A nanobody against an acyl-CoA thioesterase, one substitution at a time

A glutamate stood out on one strand of the target, an acyl-CoA thioesterase from Pseudonocardiaceae, because all three binding loops (CDRs) of the starting nanobody converged on it. Every structure and binding outcome described here was predicted by computation, and none was measured.

Target sequence: MSHTLTHRVPFADTDASGRIHWSSVFRWVELAEHELLRAAGVVDVGPFPRRAAEVSYLRGLAAGDEVEIRLDVVRTGRTSVTYGWQVTRDGEVCVEGGHTVVHVDGDGRPAPWPVPAAVSPGR

Starting nanobody sequence: DVQLVESGGGVVQPGGSLRLSCVASGYTVSRASHGWYRQAPGKEREKVAHISLYGSTDYADSAKGRFTISRDESKNTVYLQMNSLRPEDTAAYYCRAFVFELISAYWGQGTLVTVSS

Predicted structure:
């Protein structure tokens, strides 16, 4: 399962250096994840707390840059999914990372992932 | 445990070719992104080539048209084919992997490439 989002980096996503704030990528990735969930029929995105994340910043990004965010399911568990993602500008990977999400029930306890989740094929 | 072992470095004449290998263990290369980096004496380490999780590639300007990164899942190995080598390509070359299932980056120990007449 995968999703691709295009994004023009706004000034609001930058810091005083004129490059992106280090946390901006998480907002872009979360939007891509929510679109993936919505396409799979998950309307309520609330019961999906985060467990872990890692990011590598390979090239700087600035306001006005056109980027593509690609998010893939890279590992599945009974109650969790790990997403891998990359941010590219003009075909160059500028940021890459991943994060793990747990599905929870109404009591906040881990519950089975609510839709089929298939690991994306490697290349 | 994840390990990356580079090989294929050596001494070569200008205009020559070398193929570097990065043999991975502890994960499947199709489930990670990979890069080749180099560091010449007195210089900062620089990215030379990158292959994404999806198989797309990108290169530093100094490497474009001469170097090719690829991977072979059957041998669990990532390659850097280096053609038309120049003296300025002389450096220690390092394999890097980002293993998405582990959400972690790993480095090899490096292999030395010397281009000299």
């Amino acid at each position: 399962m995968s999703h691709t989002l295009t994004h023009r980096v706004p000034f609001a996503d930058t810091d005083a250096s004129g490059r992106i704030h280090w946390s901006s990528v998480f907002r872009w990735v979360e939007l891509a994840e929510h679109e993936l969930l919505r396409a799979a029929g998950v309307v309520d995105v609330g019961p999906f707390p985060r467990r872990a994340a890692e990011v590598s910043y390979l090239r700087g990004l600035a306001a006005g840059d056109e980027v593509e965010i690609r998010l893939d399911v890279v590992r599945t568990g009974r109650t969790s999914v790990t997403y891998g993602w990359q941010v590219t500008r003009d075909g160059e990977v500028c940021v890459e990372g991943g994060h793990t999400v747990v599905h929870v029930d109404g009591d906040g306890r881990p519950a089975p992932w609510p839709v089929p989740a298939a690991v994306s094929p490697g290349r | 445990d994840v390990q990356l072992v580079e090989s294929g470095g050596g001494v070569v004449q200008p205009g020559g070719s070398l193929r570097l290998s990065c043999v991975a263990s502890g994960y499947t290369v199709s489930r990670a992104s990979h890069g080749w980096y180099r560091q010449a004496p007195g210089k900062e380490r620089e990215k030379v080539a990158h292959i994404s999780l999806y198989g797309s590639t990108d290169y530093a300007d100094s490497a474009k048209g001469r170097f090719t990164i690829s991977r072979d899942e059957s041998k669990n190995t990532v390659y850097l084919q280096m053609n038309s080598l120049r003296p300025e390509d002389t450096a220690a070359y390092y394999c890097r992997a980002f293993v998405f299932e582990l959400i972690s980056a790993y480095w090899g120990q490096g292999t030395l490439v010397t281009v000299s007449s």

Residues are numbered sequentially along each chain, without an antibody numbering scheme. The glutamate was the target's Glu96, which formed hydrogen bonds with the nanobody's Ser33 and His50 and a salt bridge with its Arg96. Around it, the target's strands presented both charged side chains and small residues such as glycine, alanine and valine. Each mutant was built from the running best, initially the starting design, and compared with it.

With I103L in CDR3, the nanobody was about as likely to bind as before, by the model. Ile103 had rested on the target's Gly98, and leucine also reached Ala52 and His99. Some contacts appeared elsewhere, but the nanobody's Arg96 lost its salt bridge and its Asp58 lost a hydrogen bond. Gains and losses may have cancelled, and the starting design remained the running best.

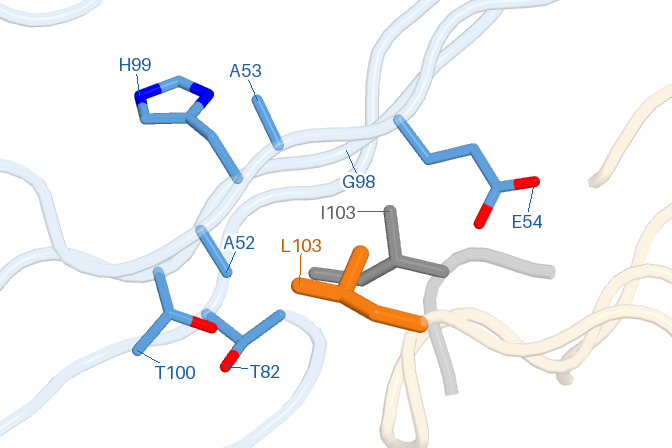
I103L near the target's Ala52, Gly98 and His99, with the old side chain gray, the new one orange and target residues blue. Here and below, any dashes link polar atoms that lie close in one sampled model; a bond that most other predictions lack is treated as absent in the text.

E101G, also in CDR3, made binding far less likely in the model. Glu101 had only grazed the target's Val74 and Arg75, so its contacts did not explain so large a drop. The mutant could not be placed reliably on the target, perhaps because glycine made the loop too flexible.

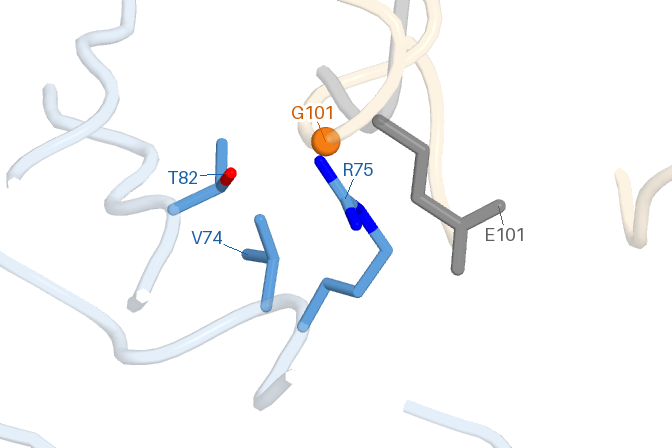
E101G beside the target's Val74, Arg75 and Thr82.

The CDR3 mutant F98M was less likely to bind, by the model. The nanobody's Phe98 had lain against the target's Glu54, Glu96 and Gly97, and with methionine the binding arrangement became uncertain. Glycine has no side chain, so it leaves room for a flat ring to lie close to a strand. A flexible methionine probably covered that surface less well.

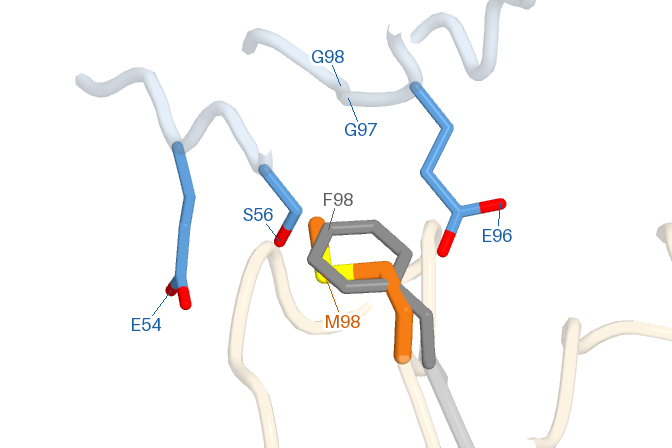
F98M with the target's Glu54, Glu96 and Gly97.

In CDR2, D58T lowered the predicted likelihood of binding. Asp58 had sat close to the like charge of the target's Glu92, but it had also packed against that residue and hydrogen-bonded to the backbone of Val93. Threonine gave no dependable model of the complex. The aspartate's contacts were apparently worth more than any relief from repulsion.

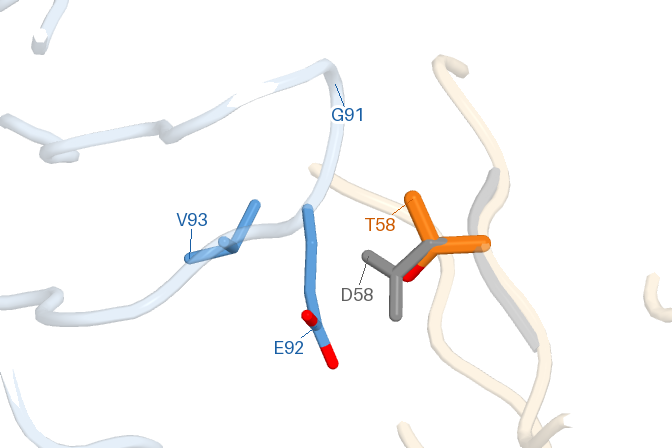
D58T laid onto the earlier design's pose, near the target's Glu92 and Val93.

F98W left the nanobody less likely to bind, by the model. Tryptophan kept an aromatic face where phenylalanine had met the target's Glu54, Glu96 and Gly97, yet no clear binding geometry emerged. Its double ring may have been too broad for the space.

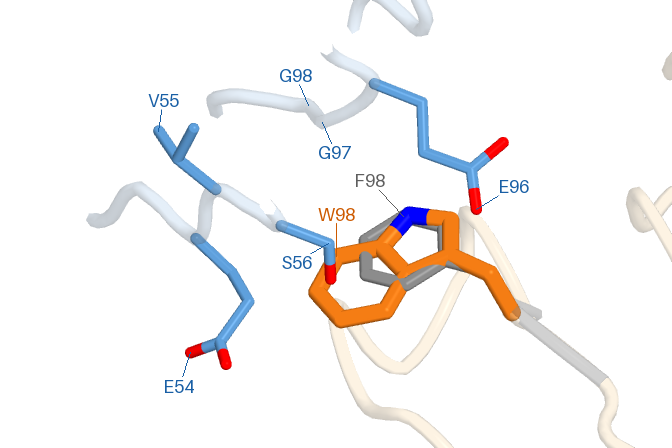
F98W superimposed on the earlier design's pose, by the target's Glu54, Glu96 and Gly97.

The model judged H50T, in CDR2, far less likely to bind. His50 had done double duty, packing on the target's Val93 while hydrogen-bonding to Glu96. Threonine can also form hydrogen bonds, but it was probably too short to serve both partners, and the mutant's position on the target was unresolved.

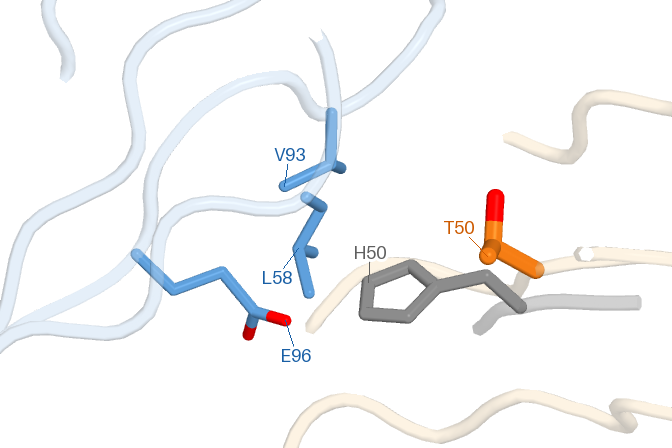
H50T facing the target's Leu58, Val93 and Glu96.

F98Y was also predicted to be less likely to bind. It added only a hydroxyl to the ring that lay on the target's Glu54, Glu96 and Gly97, yet the complex could no longer be modelled with confidence. Together with methionine and tryptophan, this suggested a close fit around phenylalanine. None of these mutants displaced the starting design.

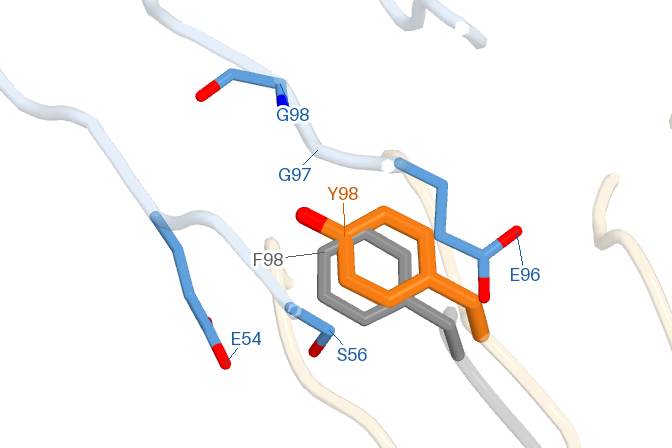
F98Y alongside the target's Glu54, Glu96 and Gly97.

With F100P in CDR3, the nanobody became more likely to bind, by the model. Phe100 had packed on the target's Val74, Gly84 and Gly97, and proline kept Val74 and Gly84. The neighbouring residues moved as well: Glu101 settled onto Val74, and Ile103 left the target's Gly98 and gained Thr100. Proline restricts the backbone, so it may have held the loop in a shape that suited the strands. This mutant became the running best.

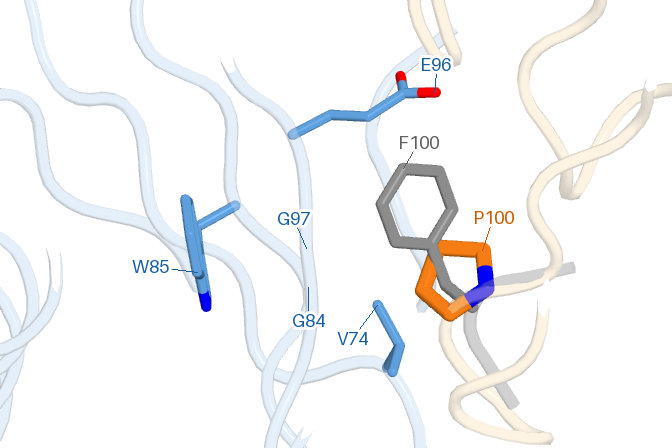
F100P near the target's Val74, Gly84 and Gly97.

On that background, I103G was far less likely to bind in the model. Ile103 had by then been nestled among the target's Ala52, Ala53, Glu54, Thr82, His99 and Thr100. Glycine removed the entire side chain, and no convincing complex formed, which suggested that this patch needed filling.

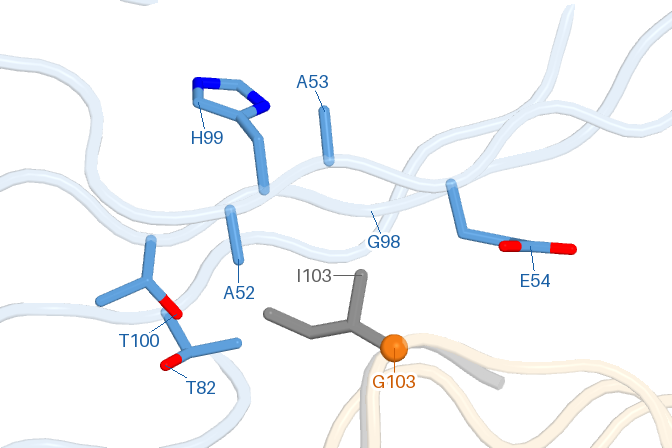
I103G laid onto the earlier design's pose, by the target's Ala52, Thr82, His99 and Thr100.

I103R likewise made predicted binding far less likely. Arginine offered plenty of bulk in place of isoleucine, but the mutant had no trustworthy placement. A long, charged side chain probably fitted poorly against the small alanines and threonines of the target's patch, even with Glu54 nearby.

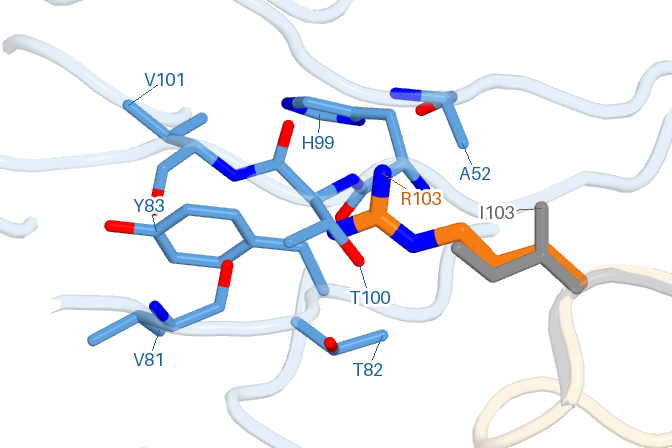
I103R superimposed on the earlier design's pose, near the target's Ala52, Thr82, His99 and Thr100.

E101G, tried now with Pro100 beside it, was far less likely to bind than the running best, by the model. Here Glu101 had packed on the target's Val74 and used its own backbone to hydrogen-bond to Arg75. Glycine again left the complex ill-defined. Since it had done similar harm when those contacts were faint, a loss of loop shape was a plausible common cause.

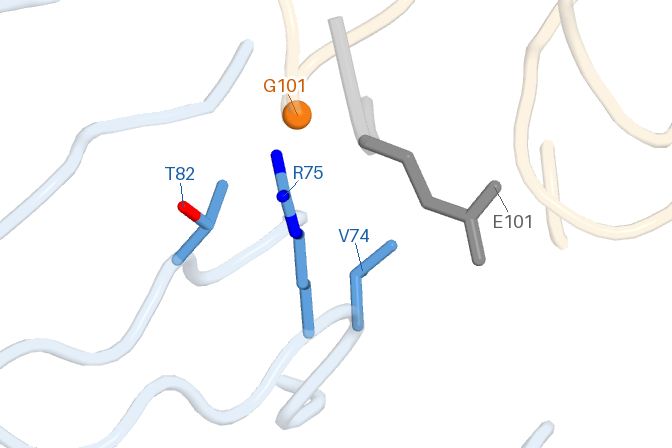
E101G with the target's Val74, Arg75 and Thr82.

The CDR2 substitution S52D made binding more likely, by the model. Ser52 had only brushed the target's Gln86 and Val93, whereas aspartate packed against Gln86 and hydrogen-bonded to it. A carboxylate is a good acceptor for a glutamine's amide hydrogens. The nanobody's Tyr54 also gained a hydrogen bond to the target's Arg70. The running best now carried S52D and F100P.

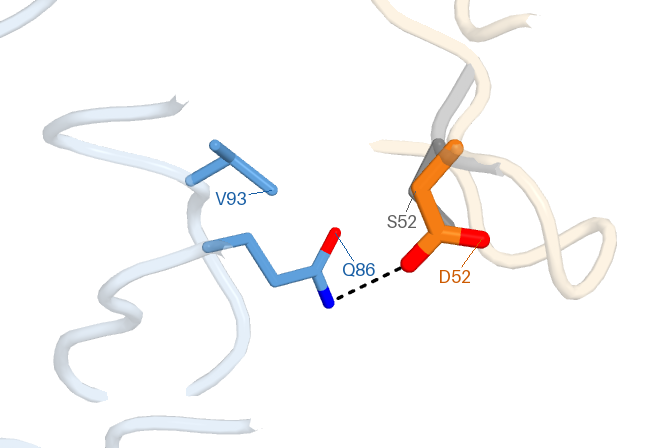
S52D beside the target's Gln86 and Val93.

Y59F, in CDR2, left the predicted likelihood of binding essentially unchanged. Tyr59 had made only glancing contact with the target's Arg59, and phenylalanine had no consistent partner. The hydroxyl seemed to matter little at this edge of the interface, and the running best kept its tyrosine.

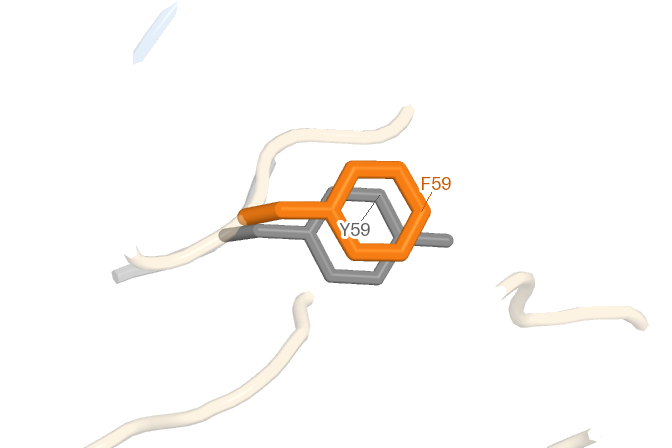
Y59F, with no target residue close enough to be drawn.

The D52N mutant was less likely to bind, by the model. Asparagine kept the hydrogen bond to the target's Gln86 but lost the packing against it, and the nanobody's Tyr54 lost its bond to Arg70. Asparagine and aspartate are nearly the same size, so the charge, or the ability to accept hydrogen bonds at both tips, probably explained the preference. Asp52 stayed.

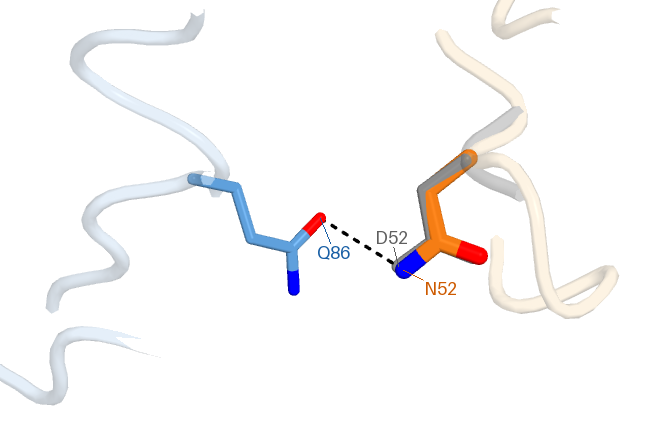
D52N next to the target's Gln86.

F98D was far less likely to bind, according to the model. It took away the ring that had covered the target's Gly97 and brought a negative charge toward Glu54 and Glu96. No reliable arrangement was found. Repulsion on top of lost packing would explain why this drop was large, where those for the uncharged replacements had been moderate.

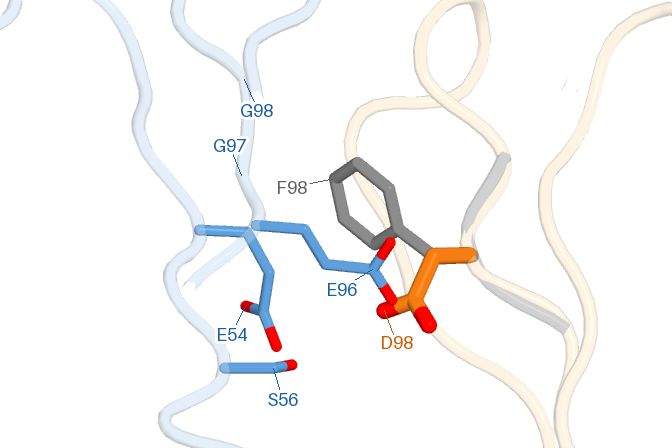
F98D laid onto the earlier design's pose, by the target's Glu54, Glu96 and Gly97.

I103L, now made alongside Pro100 and Asp52, raised the likelihood of binding in the model. Leucine kept isoleucine's contacts with the target's Ala52, Thr82 and His99, gave up Ala53, Glu54 and Thr100, and picked up Gly98. It branches farther from the backbone, which may have suited the repositioned loop. The same substitution had been neutral in the starting design, where it came with the loss of the salt bridge to Glu96; this time that bridge held. Leu103 joined the running best.

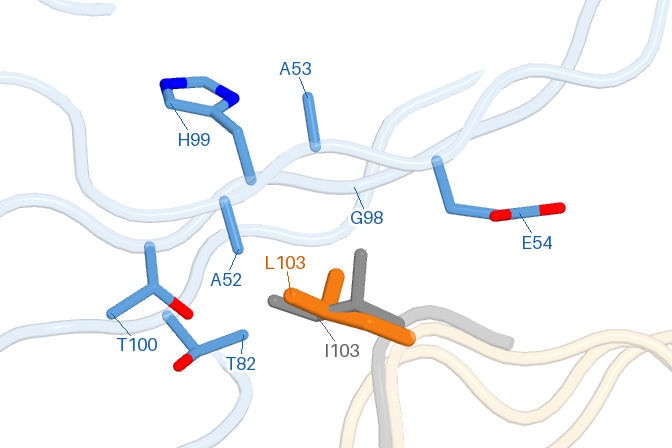
I103L among the target's Ala52, Thr82, Gly98 and His99.

With L53F in CDR2, the nanobody was more likely to bind, by the model. Leu53 had had no consistent contact, while Phe53 formed a backbone-to-backbone hydrogen bond with Arg123, at the end of the target chain. In CDR1, Ser30 packed on Arg123 and bonded to it through both backbones, and Arg31 gained a hydrogen bond to the backbone of the target's Val74. The ring itself had no clear packing partner, so its effect was probably indirect, through the positions of the loops. The substitution was carried forward.

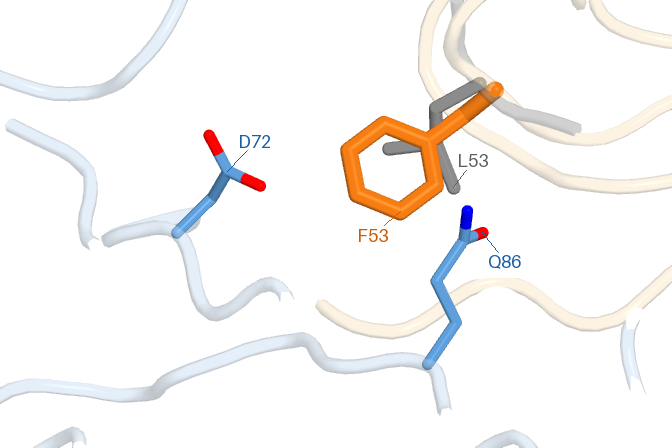
L53F near the target's Asp72 and Gln86.

L103G made the nanobody far less likely to bind in the model. Leucine's packing on the target's Ala52, Thr82, Gly98 and His99 had no counterpart in glycine, and the complex became uncertain. The contacts gained in CDR1 and CDR2 apparently could not make up for emptying this patch, so Leu103 was retained.

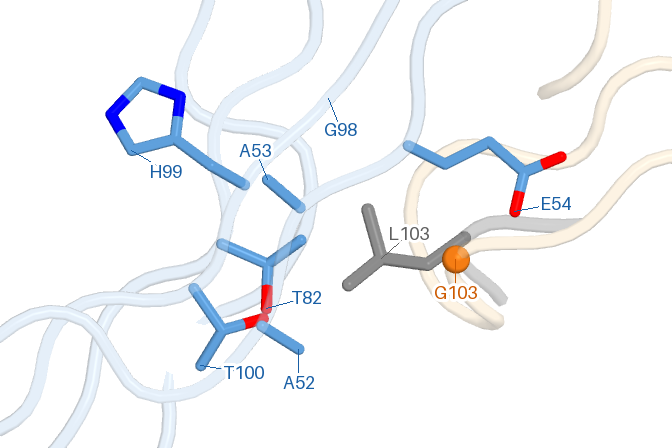
L103G with the target's Ala52, Thr82, Gly98 and His99.

The overall best design combined S52D, L53F, F100P and I103L. By the model, it was far more likely to bind than the starting nanobody, and its interface was predicted with confidence.

Final nanobody sequence: DVQLVESGGGVVQPGGSLRLSCVASGYTVSRASHGWYRQAPGKEREKVAHIDFYGSTDYADSAKGRFTISRDESKNTVYLQMNSLRPEDTAAYYCRAFVPELLSAYWGQGTLVTVSS

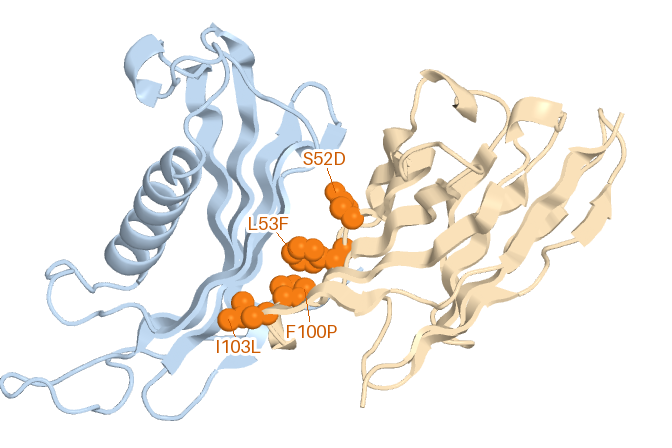
The whole final complex, with the target pale blue, the nanobody pale orange and the side chains that differ from the start as orange spheres.

For this target, the predictions favored polar partners around Glu96 and closely fitted nonpolar side chains on the strands nearby. The nanobody's His50 bridged the target's Val93 and Glu96, supported by Ser33 and Arg96, which were never varied. In CDR2, the predictions favored aspartate at 52 for the target's Gln86, aspartate at 58 for the Val93 backbone, and phenylalanine at 53, which came with new bonds to Arg123. The nanobody's Tyr54, also unvaried, engaged the target's Arg70 and Asp72, while position 59 accepted either tyrosine or phenylalanine.

In CDR3, the predictions favored phenylalanine at 98 over the target's Gly97, proline at 100 and glutamate at 101 against Val74, and a medium-sized aliphatic side chain at 103, preferably leucine once Pro100 and Asp52 were present. They disfavored glycine at 101 or 103, arginine at 103, threonine at 50 or 58, asparagine in place of Asp52, and every replacement tried for Phe98, above all a negative charge facing the target's glutamates.